# Nanobody edits against a dinitrogenase cofactor biosynthesis protein

The target was a bacterial dinitrogenase iron-molybdenum cofactor biosynthesis domain-containing protein.

Target sequence: MTLHKIAIPILGEEIVPRFDLTTEVIILTTVNDSDIQDKKIIVLPRSSSDELCHTLLAQDINTLICGAIEDEYYEFLKWKKIKVFDGVSGAWASAFKRWQTQTLNPGDILFTRMVEGNFI

Starting nanobody, numbered sequentially along the chain: EVQLVESGGGVVQPGGSLRLSCAASGSVRRILEYYWYRQAAGIERELIATIDLVGLTDYVDSVKGRFTISRDNSENTMYLQMNSLRAEDTGLYYCAARQGIRGITTEYWGQGTLVTVSS

Modelled complex:
């Protein structure tokens, strides 16, 4: 059994637009890269790229799904062998589902316009 | 094109302290991690301390509690504070750094600074 931990910086139901403005991170622990074993939210004391990176490393994160990220932190996380899907926007649950089905790409815009036109 | 220059080595009595510096210059952009290595005569280089971009540190057991690595990103400089020095700490101390630019990581080395601990 191999656990895979995915972190998504969130603001409510959405992926936070900027990595450096993150105050909450949802962490999903999956088995065999699909079935959710655990879900938890970590609240950071303040928004900070350093603080978020500390949390990602301390939590043994394998994959990060995030919005915009400064290049130095992107290179750092990749060097630490964390898979990074950056530039993703929209509902965090939609991004996770795309990750589960191996259809998530960096830069994906993942929200659906409702009948009254609140999307895309 | 990144150059590392160590300084601060010297002769000190057992129980003494030294502070080593490693200044990075040239095309410095994103130093992902700095390293201190030491090499005693006739022995392979030993990694003794690391500090990464976000300030997380690691130490080999033989220096833990006595040595402190730190970095000043605004000055592109890394330090090693060495306290409670022992004769077995004698050696040539090298700094190394790893820089990452869009999927390419490059490792740079300094020339070393000599530390001698003797009465």
């Amino acid at each position: 059994m191999t656990l895979h931990k995915i972190a998504i910086p969130i603001l409510g139901e959405e992926i936070v637009p900027r990595f450096d403005l993150t105050t909450e991170v949802i962490i999903l622990t999956t088995v065999n890269d699909s079935d959710i074993q655990d879900k938890k939210i970590i609240v950071l004391p303040r928004s900070s790229s350093d603080e978020l990176c500390h949390t990602l490393l301390a939590q043994d994160i394998n994959t990060l799904i995030c919005g915009a990220i400064e290049d130095e932190y992107y290179e750092f996380l990749k060097w630490k062998k964390i898979k990074v899907f950056d530039g993703v926007s929209g509902a965090w649950a939609s991004a996770f589902k795309r990750w589960q089905t191996q259809t998530l790409n960096p830069g994906d815009i993942l929200f659906t316009r409702m009948v009254e036109g609140n999307f895309i | 094109e990144v150059q590392l220059v160590e300084s601060g080595g010297g002769v000190v009595q057992p129980g003494g302290s030294l502070r080593l510096s490693c200044a990075a210059s040239g095309s410095v952009r994103r130093i992902l991690e700095y390293y201190w290595y030491r090499q005693a005569a006739g022995i392979e280089r030993e990694l003794i301390a690391t500090i990464d971009l976000v300030g997380l540190t690691d130490y080999v057991d033989s220096v833990k509690g006595r040595f402190t690595i730190s970095r000043d990103n605004s000055e592109n400089t890394m330090y090693l504070q060495m306290n409670s020095l022992r004769a077995e700490d004698t050696g040539l101390y090298y700094c190394a750094a790893r820089q990452g630019i869009r999927g390419i990581t490059t490792e740079y080395w300094g020339q070393g600074t000599l530390v001698t601990v003797s009465s």

All structures and outcomes here were computed, and none has been tested experimentally.

## The edges of CDR2 and CDR3

The first mutant combined L56T in CDR2 with R98T in CDR3 and was predicted to strengthen binding. L56 had rested on target H54 and R98 on target W79, whereas the threonines only grazed them. Long side chains were apparently unnecessary here, though neither edit can be credited alone. This mutant became the reference, the best design so far and the basis for further edits.

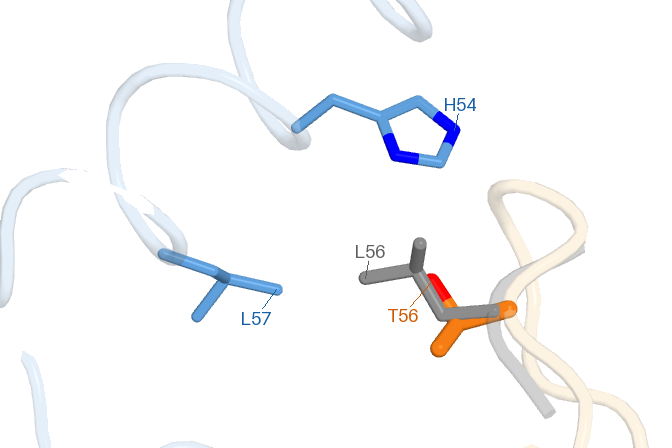
L56T near target H54 and L57, with the old side chain gray, the new one orange and target residues blue. Dashes in these pictures mark polar contacts in a single prediction; only those that persist from model to model count as bonds in the text.

G103H in CDR3 was predicted to weaken binding and was dropped. Histidine kept the backbone hydrogen bond to target E75 and added contact with target Y74. Glycine's flexibility may have been worth more than that extra packing.

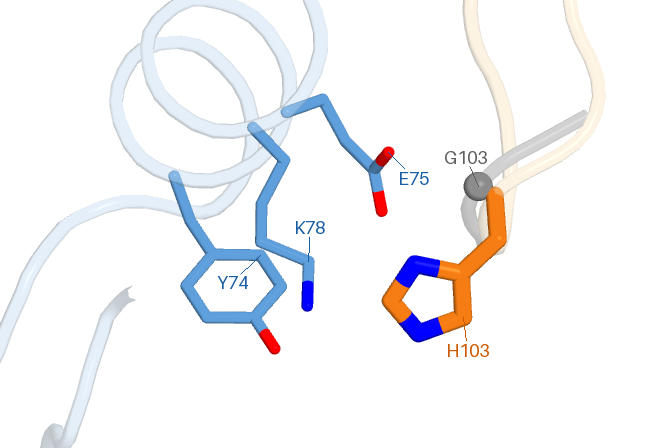
G103H beside target Y74, E75 and K78.

## Around target F76 and W79

E33A in CDR1 left predicted binding about the same, so the reference kept E33. Alanine still lay against target W79, suggesting that this contact needed neither glutamate's length nor its charge.

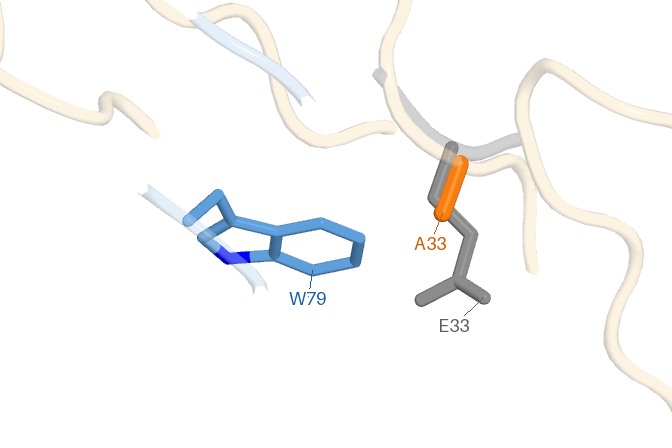
E33A next to target W79.

D52F in CDR2 was predicted to weaken binding greatly and was discarded. Aspartate had touched target F76 and formed a salt bridge with target K80, but the mutant could not be placed reliably. A large, uncharged ring may have crowded this spot.

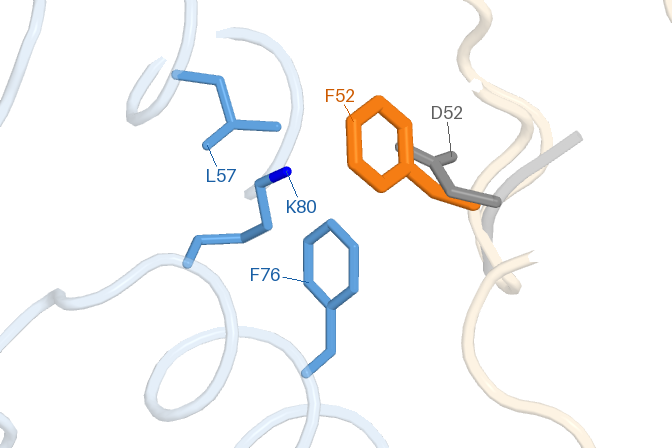
D52F with target L57, F76 and K80.

L32I in CDR1 also weakened predicted binding sharply and was set aside. Leucine had nestled against target E75, F76 and W79, while the mutant's position was uncertain. Isoleucine is equally large but branches nearer the backbone, so shape probably mattered.

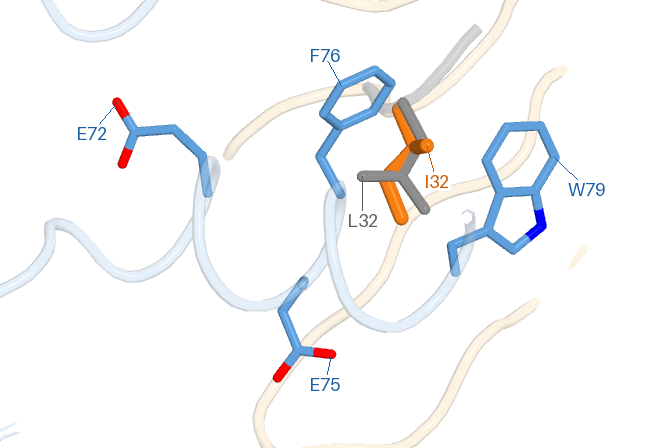
L32I among target E72, E75, F76 and W79.

Pairing E33R with V54Y in CDR2 was predicted to weaken binding severely, and neither was kept. E33 had contacted target W79. V54 had sat among target D50, C53, H54, Y73 and F76, with a backbone hydrogen bond to H54. No dependable complex emerged. Tyrosine may have overfilled that pocket, but the charge reversal could also have contributed.

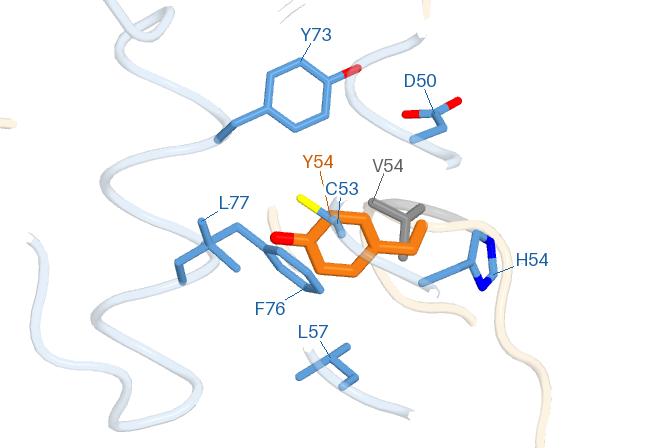
V54Y laid onto the earlier design's pose, near target D50, C53, H54, Y73 and F76.

With T105M in CDR3, predicted binding was much weaker, and the reference stood. Threonine had only brushed target W79, and the mutant had no trustworthy placement. So slight a contact does not explain the loss.

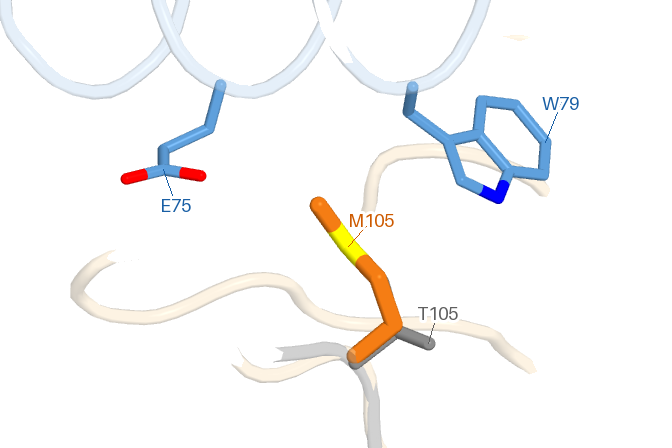
T105M near target E75 and W79.

## CDR1 and its neighbors along the target helix

R30H in CDR1 was predicted to strengthen binding greatly and gave the new reference. Arginine had contacted target D71, E72 and E75, forming a salt bridge with D71 and a hydrogen bond to its backbone. Histidine touched D71 and E72 and hydrogen-bonded to D71. The salt bridge from binder D52 to target K80 also disappeared. A compact residue may have fitted more easily here, although the contacts alone do not explain the gain.

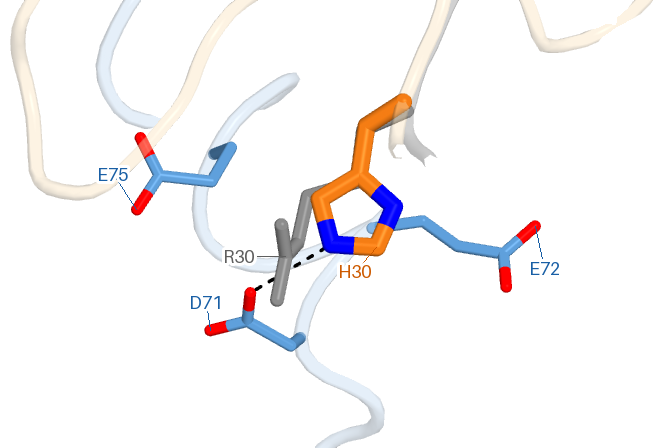
R30H facing target D71, E72 and E75.

L32Y was predicted to weaken binding substantially and was not retained. Tyrosine kept leucine's partners and hydrogen-bonded to the backbone of target E75, while binder E33 and D52 gained salt bridges to target K80. However, binder H30 lost target D71 and binder L53 lost target Y73. The larger ring seemingly shifted its neighbors out of place.

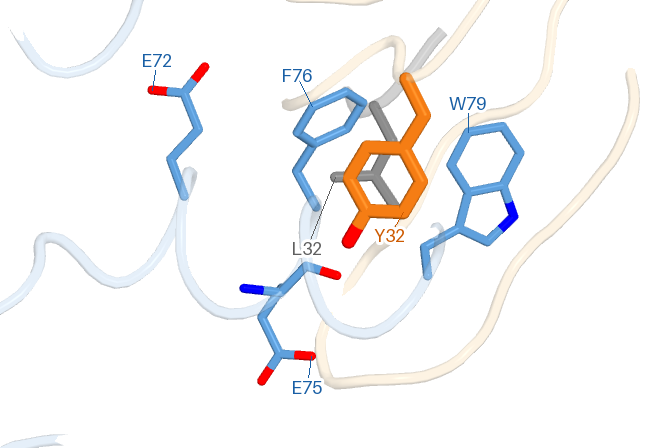
L32Y among target E72, E75, F76 and W79.

E33K weakened predicted binding and was dropped, although contact with target W79 persisted. Since alanine had been tolerated, the added positive charge was a likelier cause than the missing acid, perhaps through repulsion from target K80.

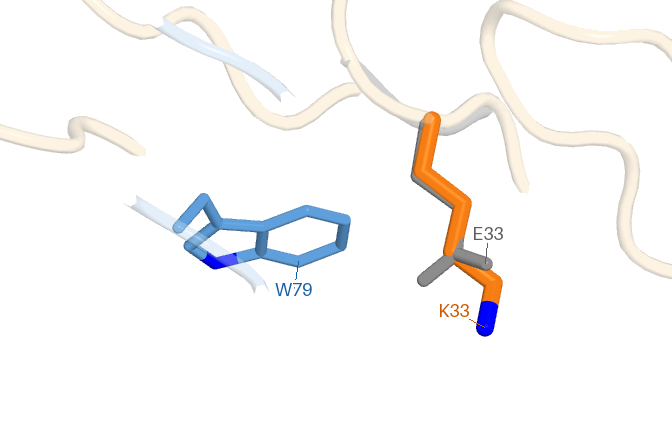
E33K beside target W79.

L53W in CDR2 was predicted to weaken binding heavily, so leucine stayed. Both side chains met target E72, Y73 and F76, leaving no lost partner to blame. The rigid indole may have been too bulky to sit comfortably there.

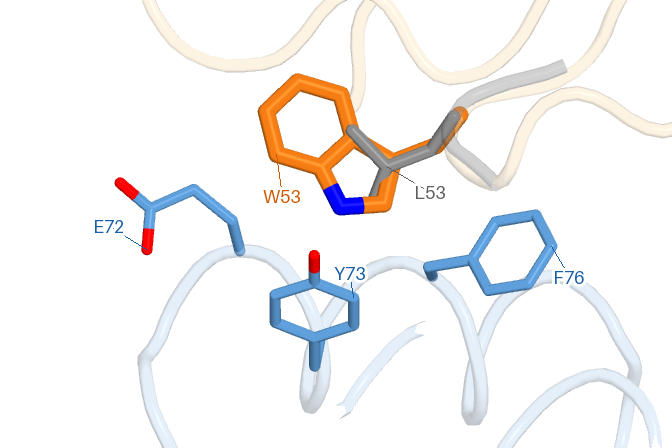
L53W against target E72, Y73 and F76.

L32I, now made on the reference carrying H30, again weakened predicted binding greatly and was rejected. Isoleucine held target F76 and W79 but lost E75. Binder V54 also lost its packing and backbone hydrogen bond with target H54, although binder D52 regained its salt bridge to target K80. Altered branching in one loop apparently disturbed another.

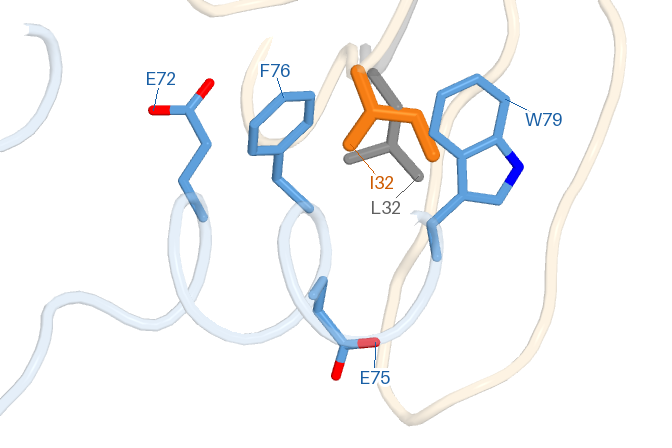
L32I with target E72, E75, F76 and W79.

H30G made little difference to predicted binding, and H30 remained. Glycine gave up the hydrogen bond to target D71 and scarcely reached target E72. This suggests that R30H had helped mainly by removing arginine, with histidine's own contacts adding little.

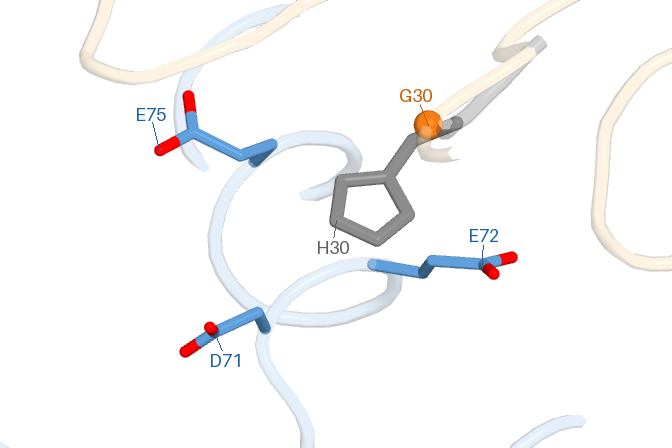
H30G near target D71, E72 and E75.

Together, E33D and the CDR3 edit R102H were predicted to weaken binding sharply, and both were dropped. Aspartate added a hydrogen bond to target W79, histidine preserved the backbone hydrogen bond to target E75, and binder D52 paired with target K80 again. These contacts neither explain the loss nor show which edit caused it.

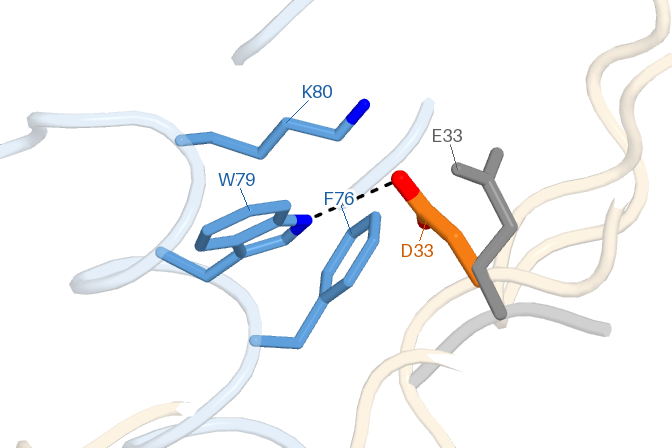
E33D beside target F76, W79 and K80.

## The pocket between target H54 and F76

V54I was predicted to strengthen binding, and this mutant became the reference. Isoleucine retained valine's contacts with target D50, C53, H54, Y73 and F76, including the backbone hydrogen bond to H54. Its extra carbon probably filled the pocket more completely while preserving valine's branching near the backbone.

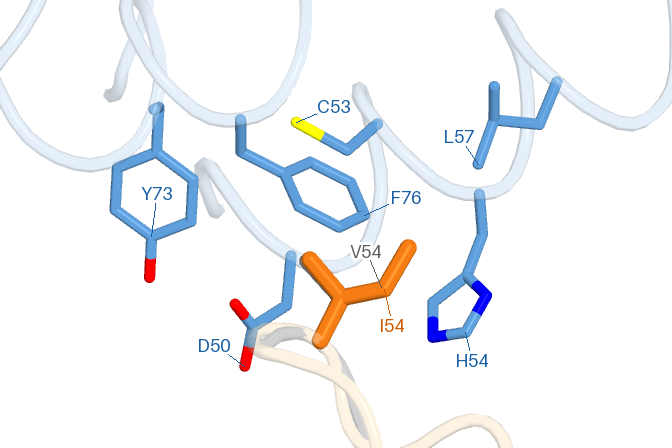
V54I among target D50, C53, H54, L57, Y73 and F76.

## CDR3 and the interface rim

G100Y in CDR3 was predicted to weaken binding and was left behind. Glycine had hardly touched target E75, whereas tyrosine lay across target E75, K78 and W79. Meanwhile, binder L32 lost contact with E75, binder G103 lost its backbone hydrogen bond to it, and binder T105 came away from W79. The new packing appears to have displaced more useful interactions.

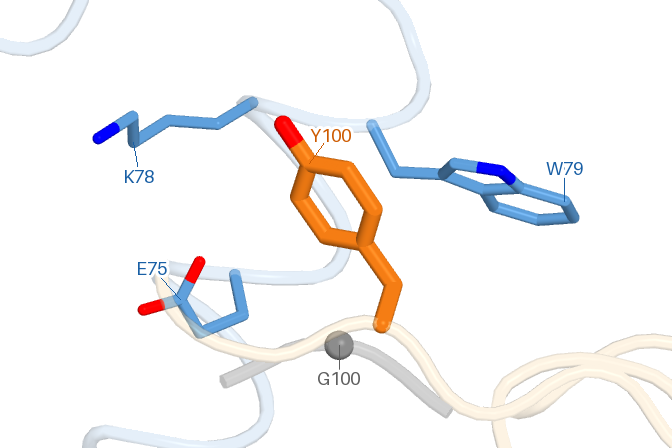
G100Y with target E75, K78 and W79.

The CDR3 pair T98I and I101Y left predicted binding essentially unchanged and was not adopted. Position 98 still skimmed target W79, and position 101 went from grazing target E75 to grazing both D71 and E75. Both positions seemed too peripheral for the added bulk to matter.

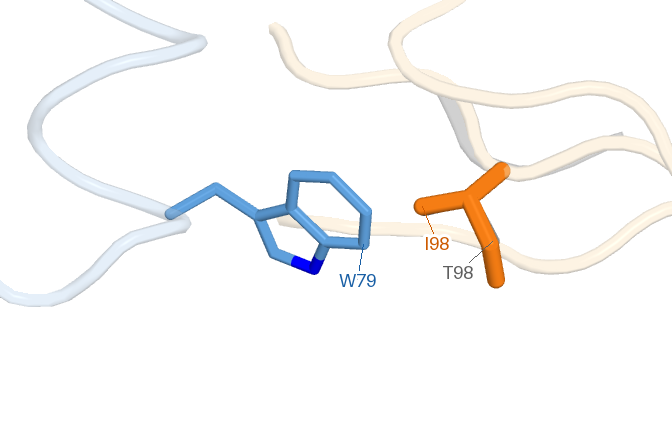
T98I near target W79.

H30K with T56N was predicted to weaken binding greatly, so the reference held. Lysine lost histidine's contacts with target D71 and kept only E72. Asparagine, like threonine, brushed target H54, and it also just reached target L57. A penalty for a long, positive side chain at 30 would agree with the arginine result, but the two edits were not separated.

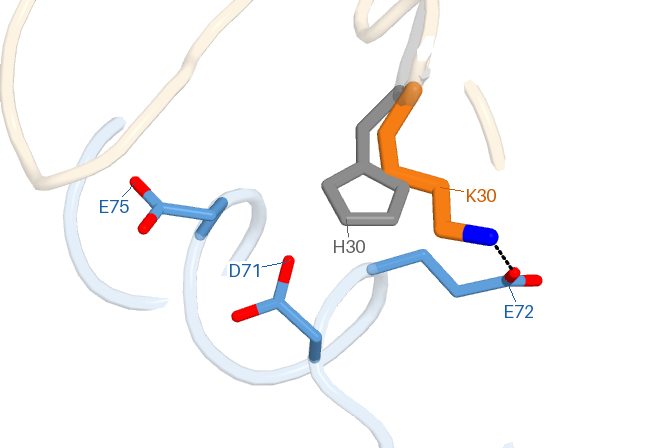
H30K facing target D71, E72 and E75.

## The whole interface

The best design carried R30H, V54I, L56T and R98T. It was predicted to bind far more strongly than the start, with a confidently modelled interface.

Final sequence: EVQLVESGGGVVQPGGSLRLSCAASGSVRHILEYYWYRQAAGIERELIATIDLIGTTDYVDSVKGRFTISRDNSENTMYLQMNSLRAEDTGLYYCAATQGIRGITTEYWGQGTLVTVSS

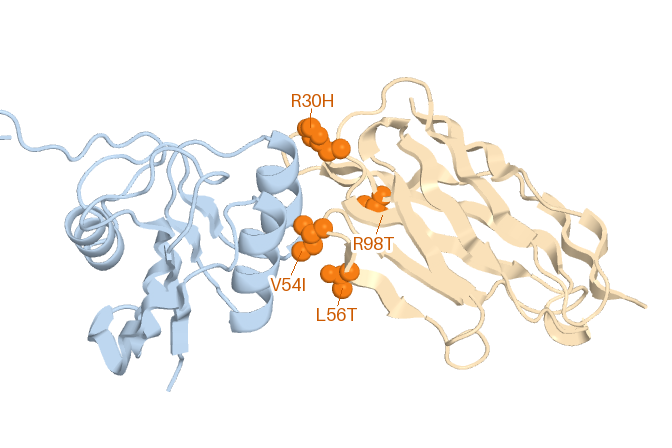
The final complex, with the target pale blue, the binder pale orange and side chains differing from the start as orange spheres.

The predictions favored a closely fitted aliphatic core: binder L32 against target E75, F76 and W79, binder L53 against target E72, Y73 and F76, and binder I54 in the pocket between target H54 and F76. Around that core, they favored a small acidic residue at binder position 52, threonine at 105 and glycines at 100 and 103, with the backbone of binder R102 and G103 hydrogen-bonding to target E75. Histidine or glycine served at binder position 30, glutamate or alanine at 33, and threonines as a pair at 56 and 98.

The choices to avoid in the binder were aromatic rings at 32, 52, 53, 100 and 103, isoleucine at 32, methionine at 105, arginine at 30 and lysine at 33. Extra contacts and salt bridges were poor guides to predicted binding, especially when they came at the expense of the core's existing packing.